Scientist: The target is a PIN domain nucleic acid-binding protein from Thermoprotei.

Target sequence: MRVVVDASVVVKWAVPEPYSQEARKLRNDHLLGRVKAVAPPCLWLEVASALREYVIRGVLPNDKALTAAELLYQTEVEIEEVDPRQVLATALKHGVTTYDAAYVYLAEKHNTLLYTADEKLLKHPKARHIKDY

Starting nanobody: QVQLQESGGGLVQAGGSLRLSCAVSGSVSRIYDTDWYRQAPGKQRELVASLHFLGSKDYADSVKGRFTITRDNAKNTVYLQMNSLKPEDTAVYYCHALIQTSGPGGRIRFYWGQGTQVTVSS

Modelled complex:
């Protein structure tokens, strides 16, 4: 079964945050082949941006952020290219940014769920809060 | 190839203590998450303790305050200190870890140990 994940979920696989236990359950199911975590290509830059922010705020040392990024990359989340025209259509249909629409588009395309910790995405019928995993 | 080997199990009277060890050997680049599970006869294997990548720890409610998970990175060894043992703690205890293997194309995998028996007499 495919599930779509965004950076708010993936960062919790390495960095302890609220709902990290539920997020790590999804990570482990993915690593064991019970689900297939899928995301658009922007995932990894968004993850890197989140880790950089932790370093700037003094939450993580540089070396730990780099090691976390290596761990997260090695989970091999399935990166699926998206047609920017279809993403734009999805963004306009649902009233979301194009970056958010990339995740929503994949969830609709595969007829599956988007797991997120981002409250703004939860208005979409395919979105679920990671706390409910 | 990676191997996890538990040791330190045995028979102990209620109220006693044991320390389990899990030695990680083989082509190991990095150990990420480490866990202890246990399985009592006729029951499902249950998570007892976790030590996560950045050092946070989680424990099953039934063992909080009595069990402590630690890791010695220099020895690639994970420990479970079990204090104030109860007959209900009787089980086979399993080491479990998320490990990155050495070498080109090294990737992360879960590994299980073979288990060590802990028996707590009343």
């Amino acid at each position: 079964m495919r599930v779509v994940v965004d950076a708010s979920v993936v960062v919790k696989w390495a960095v302890p945050e609220p709902y990290s236990q539920e997020a790590r359950k999804l990570r482990n199911d993915h690593l064991l082949g019970r689900v297939k975590a899928v995301a658009p290509p922007c995932l990894w830059l968004e993850v890197a941006s989140a880790l950089r922010e932790y370093v700037i705020r003094g939450v993580l040392p540089n070396d730990k952020a780099l090691t976390a990024a290596e761990l997260l990359y090695q989970t091999e989340v399935e990166i699926e290219e998206v047609d920017p025209r279809q993403v734009l259509a999805t963004a306009l249909k649902h009233g979301v940014t194009t970056y958010d629409a990339a995740y929503v588009y994949l969830a609709e395309k595969h007829n599956t769920l988007l797991y997120t910790a981002d409250e703004k995405l939860l208005k979409h019928p395919k979105a679920r809060h990671i706390k409910d995993y | 190839q990676v191997q996890l080997q538990e040791s330190g199990g045995g028979l102990v009277q209620a109220g006693g203590s044991l320390r389990l060890s899990c030695a990680v050997s083989g082509s190991v680049s990095r150990i990420y998450d480490t866990d202890w599970y246990r399985q009592a006869p006729g029951k499902q294997r249950e998570l007892v303790a976790s030590l996560h990548f950045l050092g946070s720890k989680d424990y099953a409610d039934s063992v909080k305050g009595r069990f402590t998970i630690t890791r010695d990175n220099a020895k690639n060894t994970v420990y479970l200190q079990m204090n104030s043992l109860k007959p209900e703690d009787t089980a086979v205890y399993y080491c479990h870890a998320l490990i990155q293997t050495s070498g080109p194309g090294g990737r992360i995998r879960f590994y299980w140990g073979q288990g060590t028996q802990v028996t707590v007499s009343s």

Colleague: Every structure and binding outcome here is a computational prediction, and none comes from an assay.

Scientist: Numbering sequentially along each chain, the first step changes the nanobody's Tyr32 to Phe. This CDR1 tyrosine rests on the target's Leu71. Is predicted binding increased, decreased or unchanged?

Colleague: Increased, so this becomes the reference. Phe32 keeps Leu71 and adds the target's Ala14, while the binder's Gln100 also reaches Leu71. Without its hydroxyl, the ring probably settles more easily among these nonpolar helix residues.

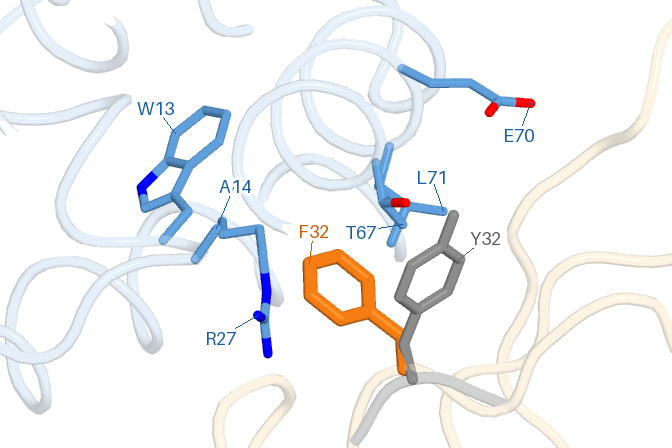
Tyr32 to Phe near Trp13, Ala14 and Leu71, with the old side chain gray, the new one orange and target residues blue. Each close-up shows one of several predicted models, with close polar atoms joined by dashes; the discussion ignores those that don't recur across predictions.

Scientist: Leu98 in CDR3 sits against the target's Leu31. Is predicted binding preserved with Leu98 to Tyr?

Colleague: No, it's greatly reduced, and the reference stays. The variant has no reliable modelled pose, so its contacts can't tell us why. The ring may simply be too bulky.

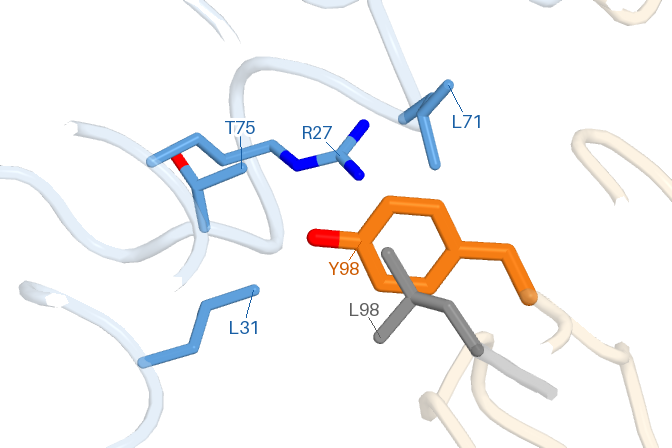
Leu98 to Tyr, with the target's Arg27, Leu31, Leu71 and Thr75.

Scientist: I'm thinking about Ile108 to Leu, also in CDR3. The isoleucine touches the target's Leu71 and Gln74. Worth it?

Colleague: Probably, yes. A gain in binding is predicted, and the change carries forward. Leu108 lies against the target's Gln74 and Thr75. Elsewhere, the binder's Phe32 picks up Trp13 and its Gln100 picks up Gln74. Moving the side chain's branch away from the backbone may let the loops fit more closely.

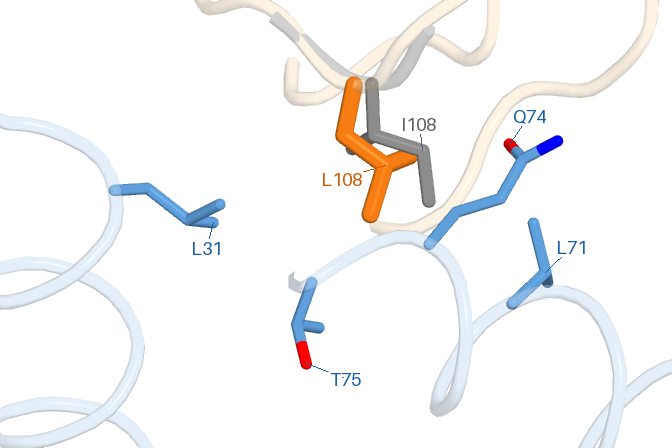
Ile108 to Leu beside the target's Leu31, Leu71, Gln74 and Thr75.

Scientist: Its neighbor Arg107 only grazes the target's Gln74. Would Arg107 to Ser tighten or loosen the modelled grip?

Colleague: Neither, likely, so the reference keeps arginine. Ser107 makes no consistent contact with the target, and there seems to have been little to lose.

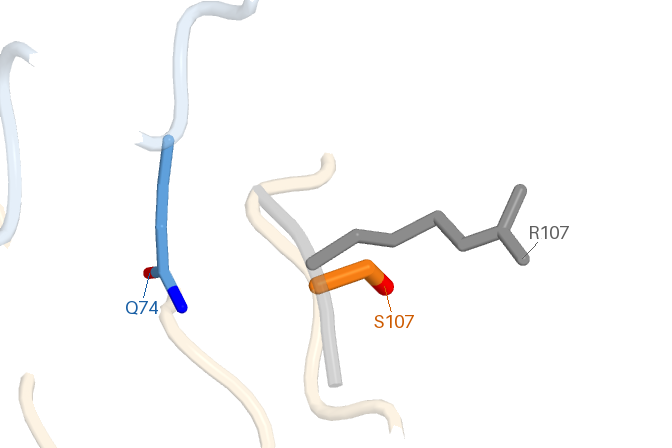
Arg107 to Ser, with the target's Gln74.

Scientist: His52 in CDR2 lies against the target's Arg24 and hydrogen-bonds to it. Claim: His52 to Lys gives a better predicted binder than the reference. Agree or disagree?

Colleague: Disagree; it's predicted to bind far worse. Lys52 still touches Arg24, but the hydrogen bond gives way to two positive charges close together, which probably repel. The binder's Phe32 also loses Trp13.

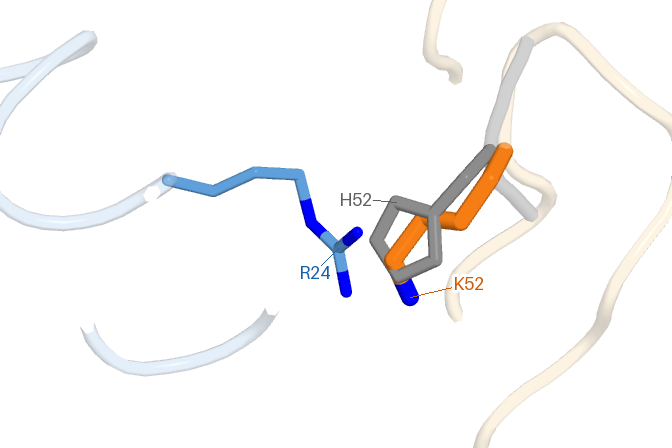
His52 to Lys next to the target's Arg24.

Scientist: In the reference, Phe32 contacts the target's Trp13, Ala14 and Leu71. How would you classify the predicted effect of Phe32 to Leu on binding?

Colleague: As a decrease, so Phe stays. Leu32 holds only Leu71. The binder's Leu54 also loses Leu60, and its Gln100 loses Gln74. Leucine is hydrophobic too, but apparently lacks the reach and broad face needed to span this patch.

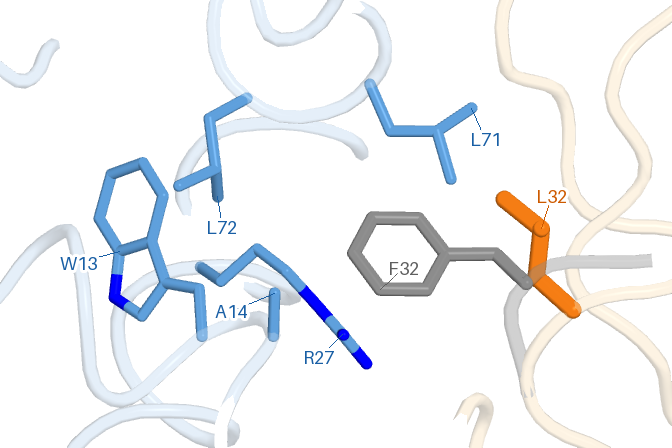
Phe32 to Leu among the target's Trp13, Ala14, Arg27, Leu71 and Leu72.

Scientist: Phe110 in CDR3 covers the target's Asn28, Leu31 and Leu32. Does modelled binding survive Phe110 to Asp?

Colleague: No, it drops sharply. Asp110 hardly brushes the two leucines. Farther off, the binder's Phe32 loses Trp13 and Ala14, and its Gln100 loses Leu71. A short, charged side chain is a poor cover for leucines, and losing this anchor seems to unsettle other contacts.

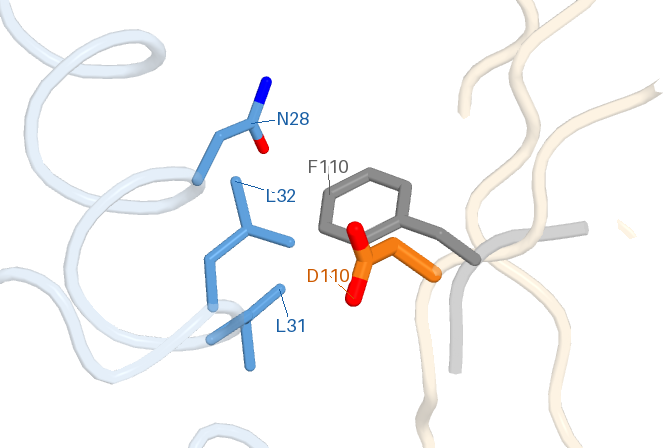
Phe110 to Asp facing the target's Asn28, Leu31 and Leu32.

Scientist: What about Leu54 to Ile in CDR2? The leucine nestles among the target's Val15, Pro16, Leu60 and Lys64. Is that worth making?

Colleague: Probably not; binding is predicted to fall. Ile54 retains the other contacts but loses Val15. Since the two residues are the same size and similarly hydrophobic, shape is the likely cause.

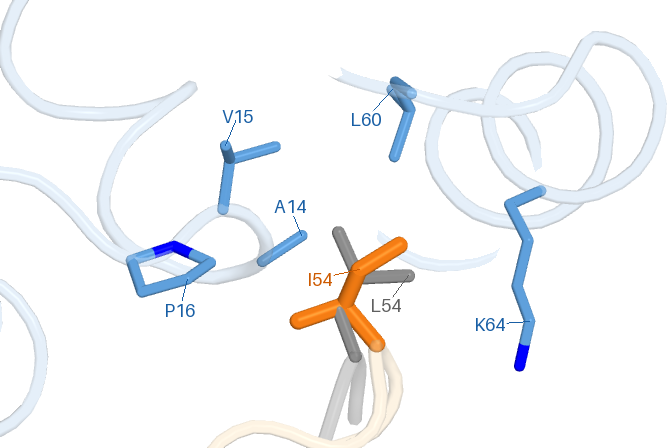
Leu54 to Ile among the target's Val15, Pro16, Leu60 and Lys64.

Scientist: This step pairs Phe53 to Leu in CDR2 with Leu108 to Asn in CDR3. Phe53 touches the target's Thr67, Ala68 and Leu71, and Leu108 touches Gln74 and Thr75. Is the predicted grip tighter or looser?

Colleague: Much looser, so the pair is dropped. The binder shifts on the target. Leu53 keeps only Leu71, while Asn108 moves to the target's Leu31 and hydrogen-bonds to its backbone. The binder's Arg30 gives up Thr67 and a salt bridge with Glu70 for a hydrogen bond to Gln74, and its Phe32 loses Trp13. The binder's Leu54 gains Thr67 and a backbone hydrogen bond to Lys64. These new bonds apparently don't make up for what is lost, but we can't blame either change alone.

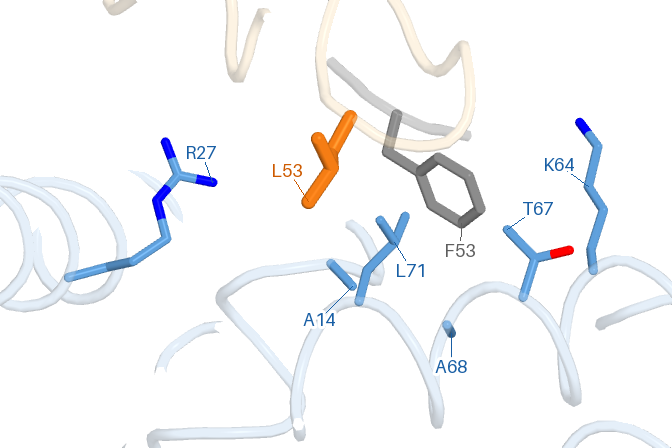
Phe53 to Leu, with the target's Ala14, Thr67, Ala68 and Leu71.

Scientist: Back to the binder's Leu98, which contacts the target's Leu31. I claim Leu98 to Trp improves predicted binding. Do you agree?

Colleague: I disagree; it's predicted to be much weaker. No trustworthy pose emerges, so any explanation is tentative, but a second large ring faring badly suggests limited room.

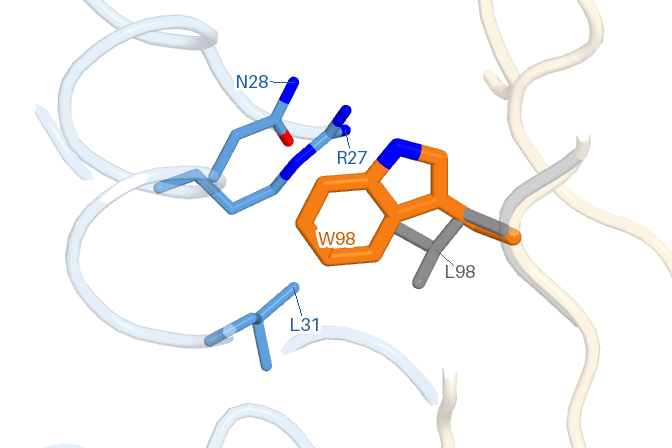
Leu98 to Trp, laid onto the earlier design's pose, with the target's Arg27, Asn28 and Leu31.

Scientist: Now take the binder's His52 to Glu, replacing the ring that touches and hydrogen-bonds to the target's Arg24. Does predicted binding rise, fall or hold?

Colleague: It falls, though less than with lysine. Glu52 touches the target's Pro16 and forms no salt bridge with Arg24. The binder's Asp58 loses its own bridge to Arg24, and its Phe32 loses Trp13. Histidine's shape and hydrogen bond seem to suit this spot better than either charge.

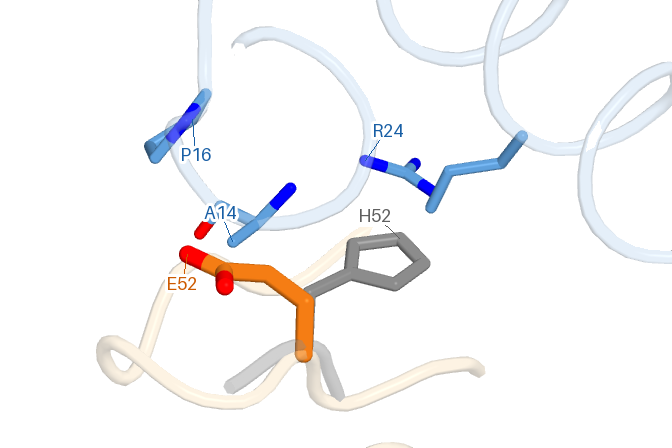
His52 to Glu near the target's Ala14, Pro16 and Arg24.

Scientist: Suppose we combine Phe32 to Leu with Gln100 to Tyr. Phe32 spans the target's Trp13, Ala14 and Leu71. Gln100, in CDR3, touches Leu71 and Gln74 and hydrogen-bonds to Glu70 and Gln74. Is predicted binding preserved?

Colleague: No, it's reduced. Leu32 again holds only Leu71. Tyr100 keeps the packing but neither hydrogen bond, and the binder's Arg30 loses its salt bridge with Glu70. Leu32 was already a setback alone, so we can only say that Tyr100 doesn't rescue it.

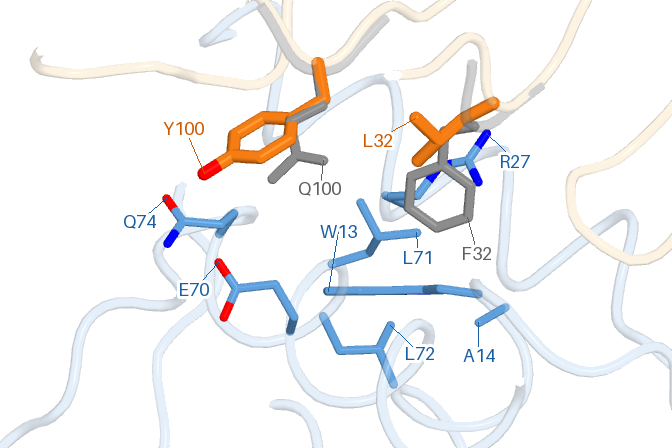
Gln100 to Tyr and Phe32 to Leu, with the target's Trp13, Ala14, Glu70, Leu71 and Gln74.

Scientist: I'm considering Leu98 to Tyr again, now that the reference carries Leu108. Leu98 still rests on the target's Leu31. Worth it?

Colleague: Probably not; a large loss of binding is predicted. This time there is a pose to read. Tyr98 touches the target's Arg27, Asn28 and Leu31 and hydrogen-bonds to Asn28. However, the binder's Leu108 loses Gln74 and Thr75, and its Gln100 loses the hydrogen bond to Gln74. The ring seems to make its own contacts by displacing the rest of CDR3.

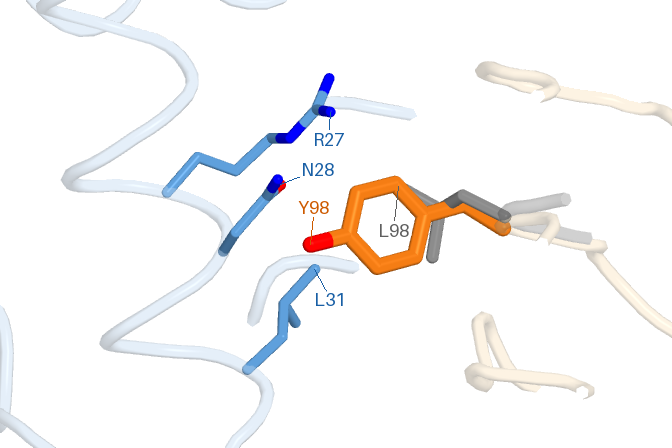
Leu98 to Tyr beside the target's Arg27, Asn28 and Leu31.

Scientist: Next, Phe53 to Leu together with Ser56 to Asp, both in CDR2. Phe53 lies on the target's Thr67, Ala68 and Leu71, and Ser56 on Pro16. Would they tighten or loosen the modelled grip?

Colleague: Tighten it, and both enter the reference. Leu53 keeps Ala68 and Leu71. Asp56 keeps Pro16 and forms a salt bridge with the target's Arg24. The binder's Asp58 trades its bridge to Arg24 for a hydrogen bond to Gln21, and its Arg30 gains Leu71. An acid may be well placed at position 56, but neither change appears alone, so the credit belongs to the pair.

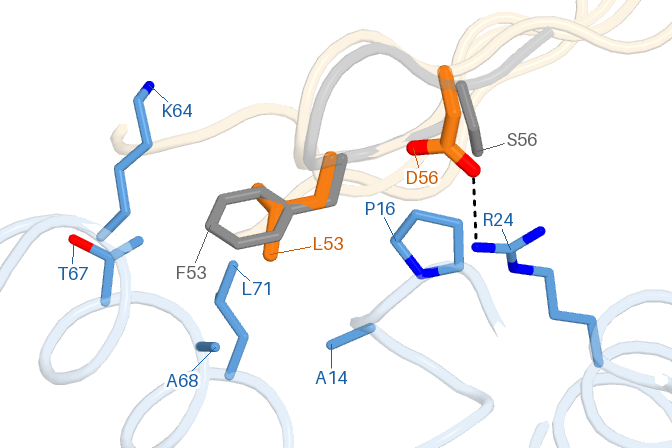
Phe53 to Leu and Ser56 to Asp, with the target's Pro16, Arg24, Thr67, Ala68 and Leu71.

Scientist: The binder's Phe32 now contacts the target's Trp13, Ala14, Arg27 and Leu71. Claim: Phe32 to Arg is predicted to beat the reference. Agree or disagree?

Colleague: Disagree; modelled binding is far worse. Arg32 keeps Leu71, forms a salt bridge with the target's Glu70 and hydrogen-bonds to Gln74, but abandons the ring's other partners. The binder's Arg30 loses Thr67 and Leu71, and its Leu54 swaps Leu60 for Ala14. The polar contacts probably can't repay leaving the nonpolar patch uncovered.

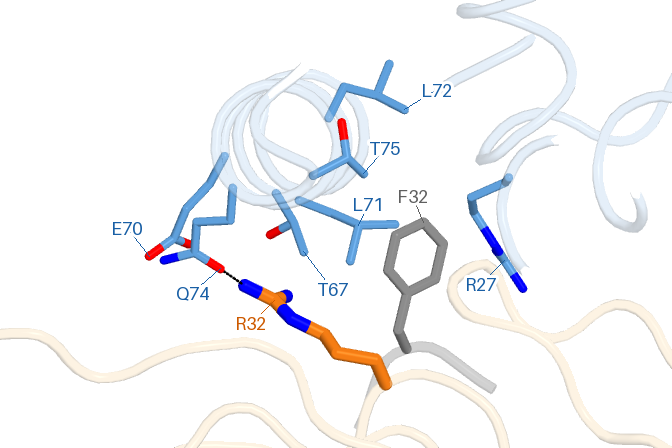
Phe32 to Arg, with the target's Arg27, Glu70, Leu71 and Gln74.

Scientist: And Phe32 to Asp, replacing that same ring against the target's Trp13, Ala14, Arg27 and Leu71? Is predicted binding increased, decreased or unchanged?

Colleague: Greatly decreased. Asp32 touches only Leu71, with no salt bridge to Arg27. The hydrogen bonds from the binder's His52 to Arg24 and from its Gln100 to Gln74 also disappear. Aspartate is likely both too short and too polar for this site.

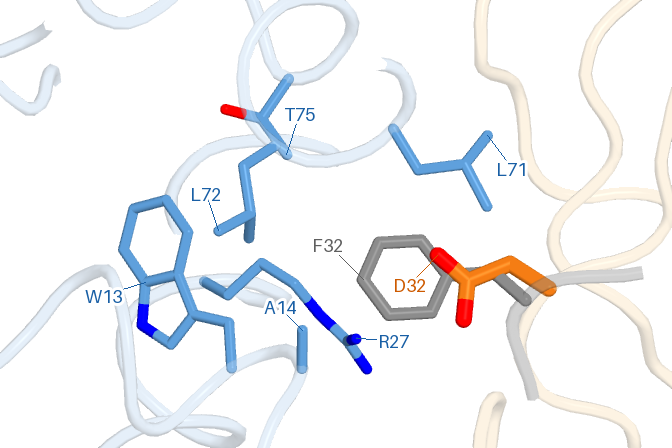
Phe32 to Asp among the target's Trp13, Ala14, Arg27 and Leu71.

Scientist: Which design is best overall, then?

Colleague: The one carrying Tyr32 to Phe, Phe53 to Leu, Ser56 to Asp and Ile108 to Leu. It's predicted to bind far better than the starting nanobody, with a confidently modelled interface.

Final sequence: QVQLQESGGGLVQAGGSLRLSCAVSGSVSRIFDTDWYRQAPGKQRELVASLHLLGDKDYADSVKGRFTITRDNAKNTVYLQMNSLKPEDTAVYYCHALIQTSGPGGRLRFYWGQGTQVTVSS

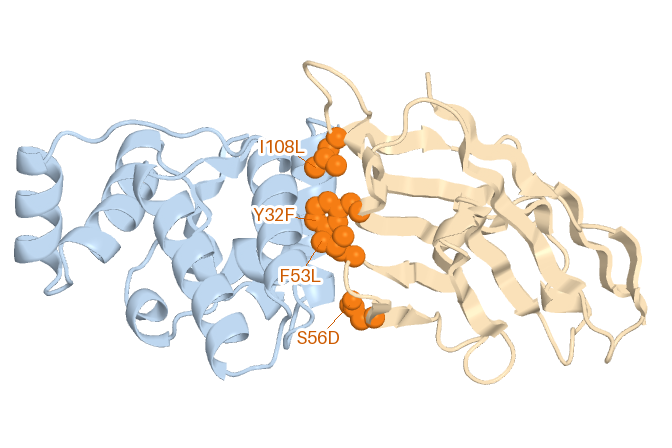
The whole final complex, with the target pale blue, the binder pale orange and the side chains that differ from the start as orange spheres.

Scientist: So what does this target want from a binder?

Colleague: The predictions favor well-fitted hydrophobic side chains on its mostly helical face. The binder's Phe32 spans Trp13, Ala14, Arg27 and Leu71, and its Phe110 covers Asn28, Leu31 and Leu32. Leucine is favored over isoleucine at binder position 54, by Val15 and Pro16, and at 108, by Gln74 and Thr75. It also suits position 98, against Leu31.

Around that packing, the favored design meets the target's Arg24 with His52 and Asp56, the latter supported only together with Leu53. Its Asp33 pairs with Arg27, though no step tests that, and its Gln100 hydrogen-bonds to Glu70 and Gln74. Its Arg107 ends up bridging to Glu76, although serine did about as well earlier.

The predictions argue against large rings at binder position 98, either charge at 52, a smaller or charged residue at 32, and aspartate at 110. They favor a new hydrogen bond or salt bridge only when the surrounding packing stays largely intact.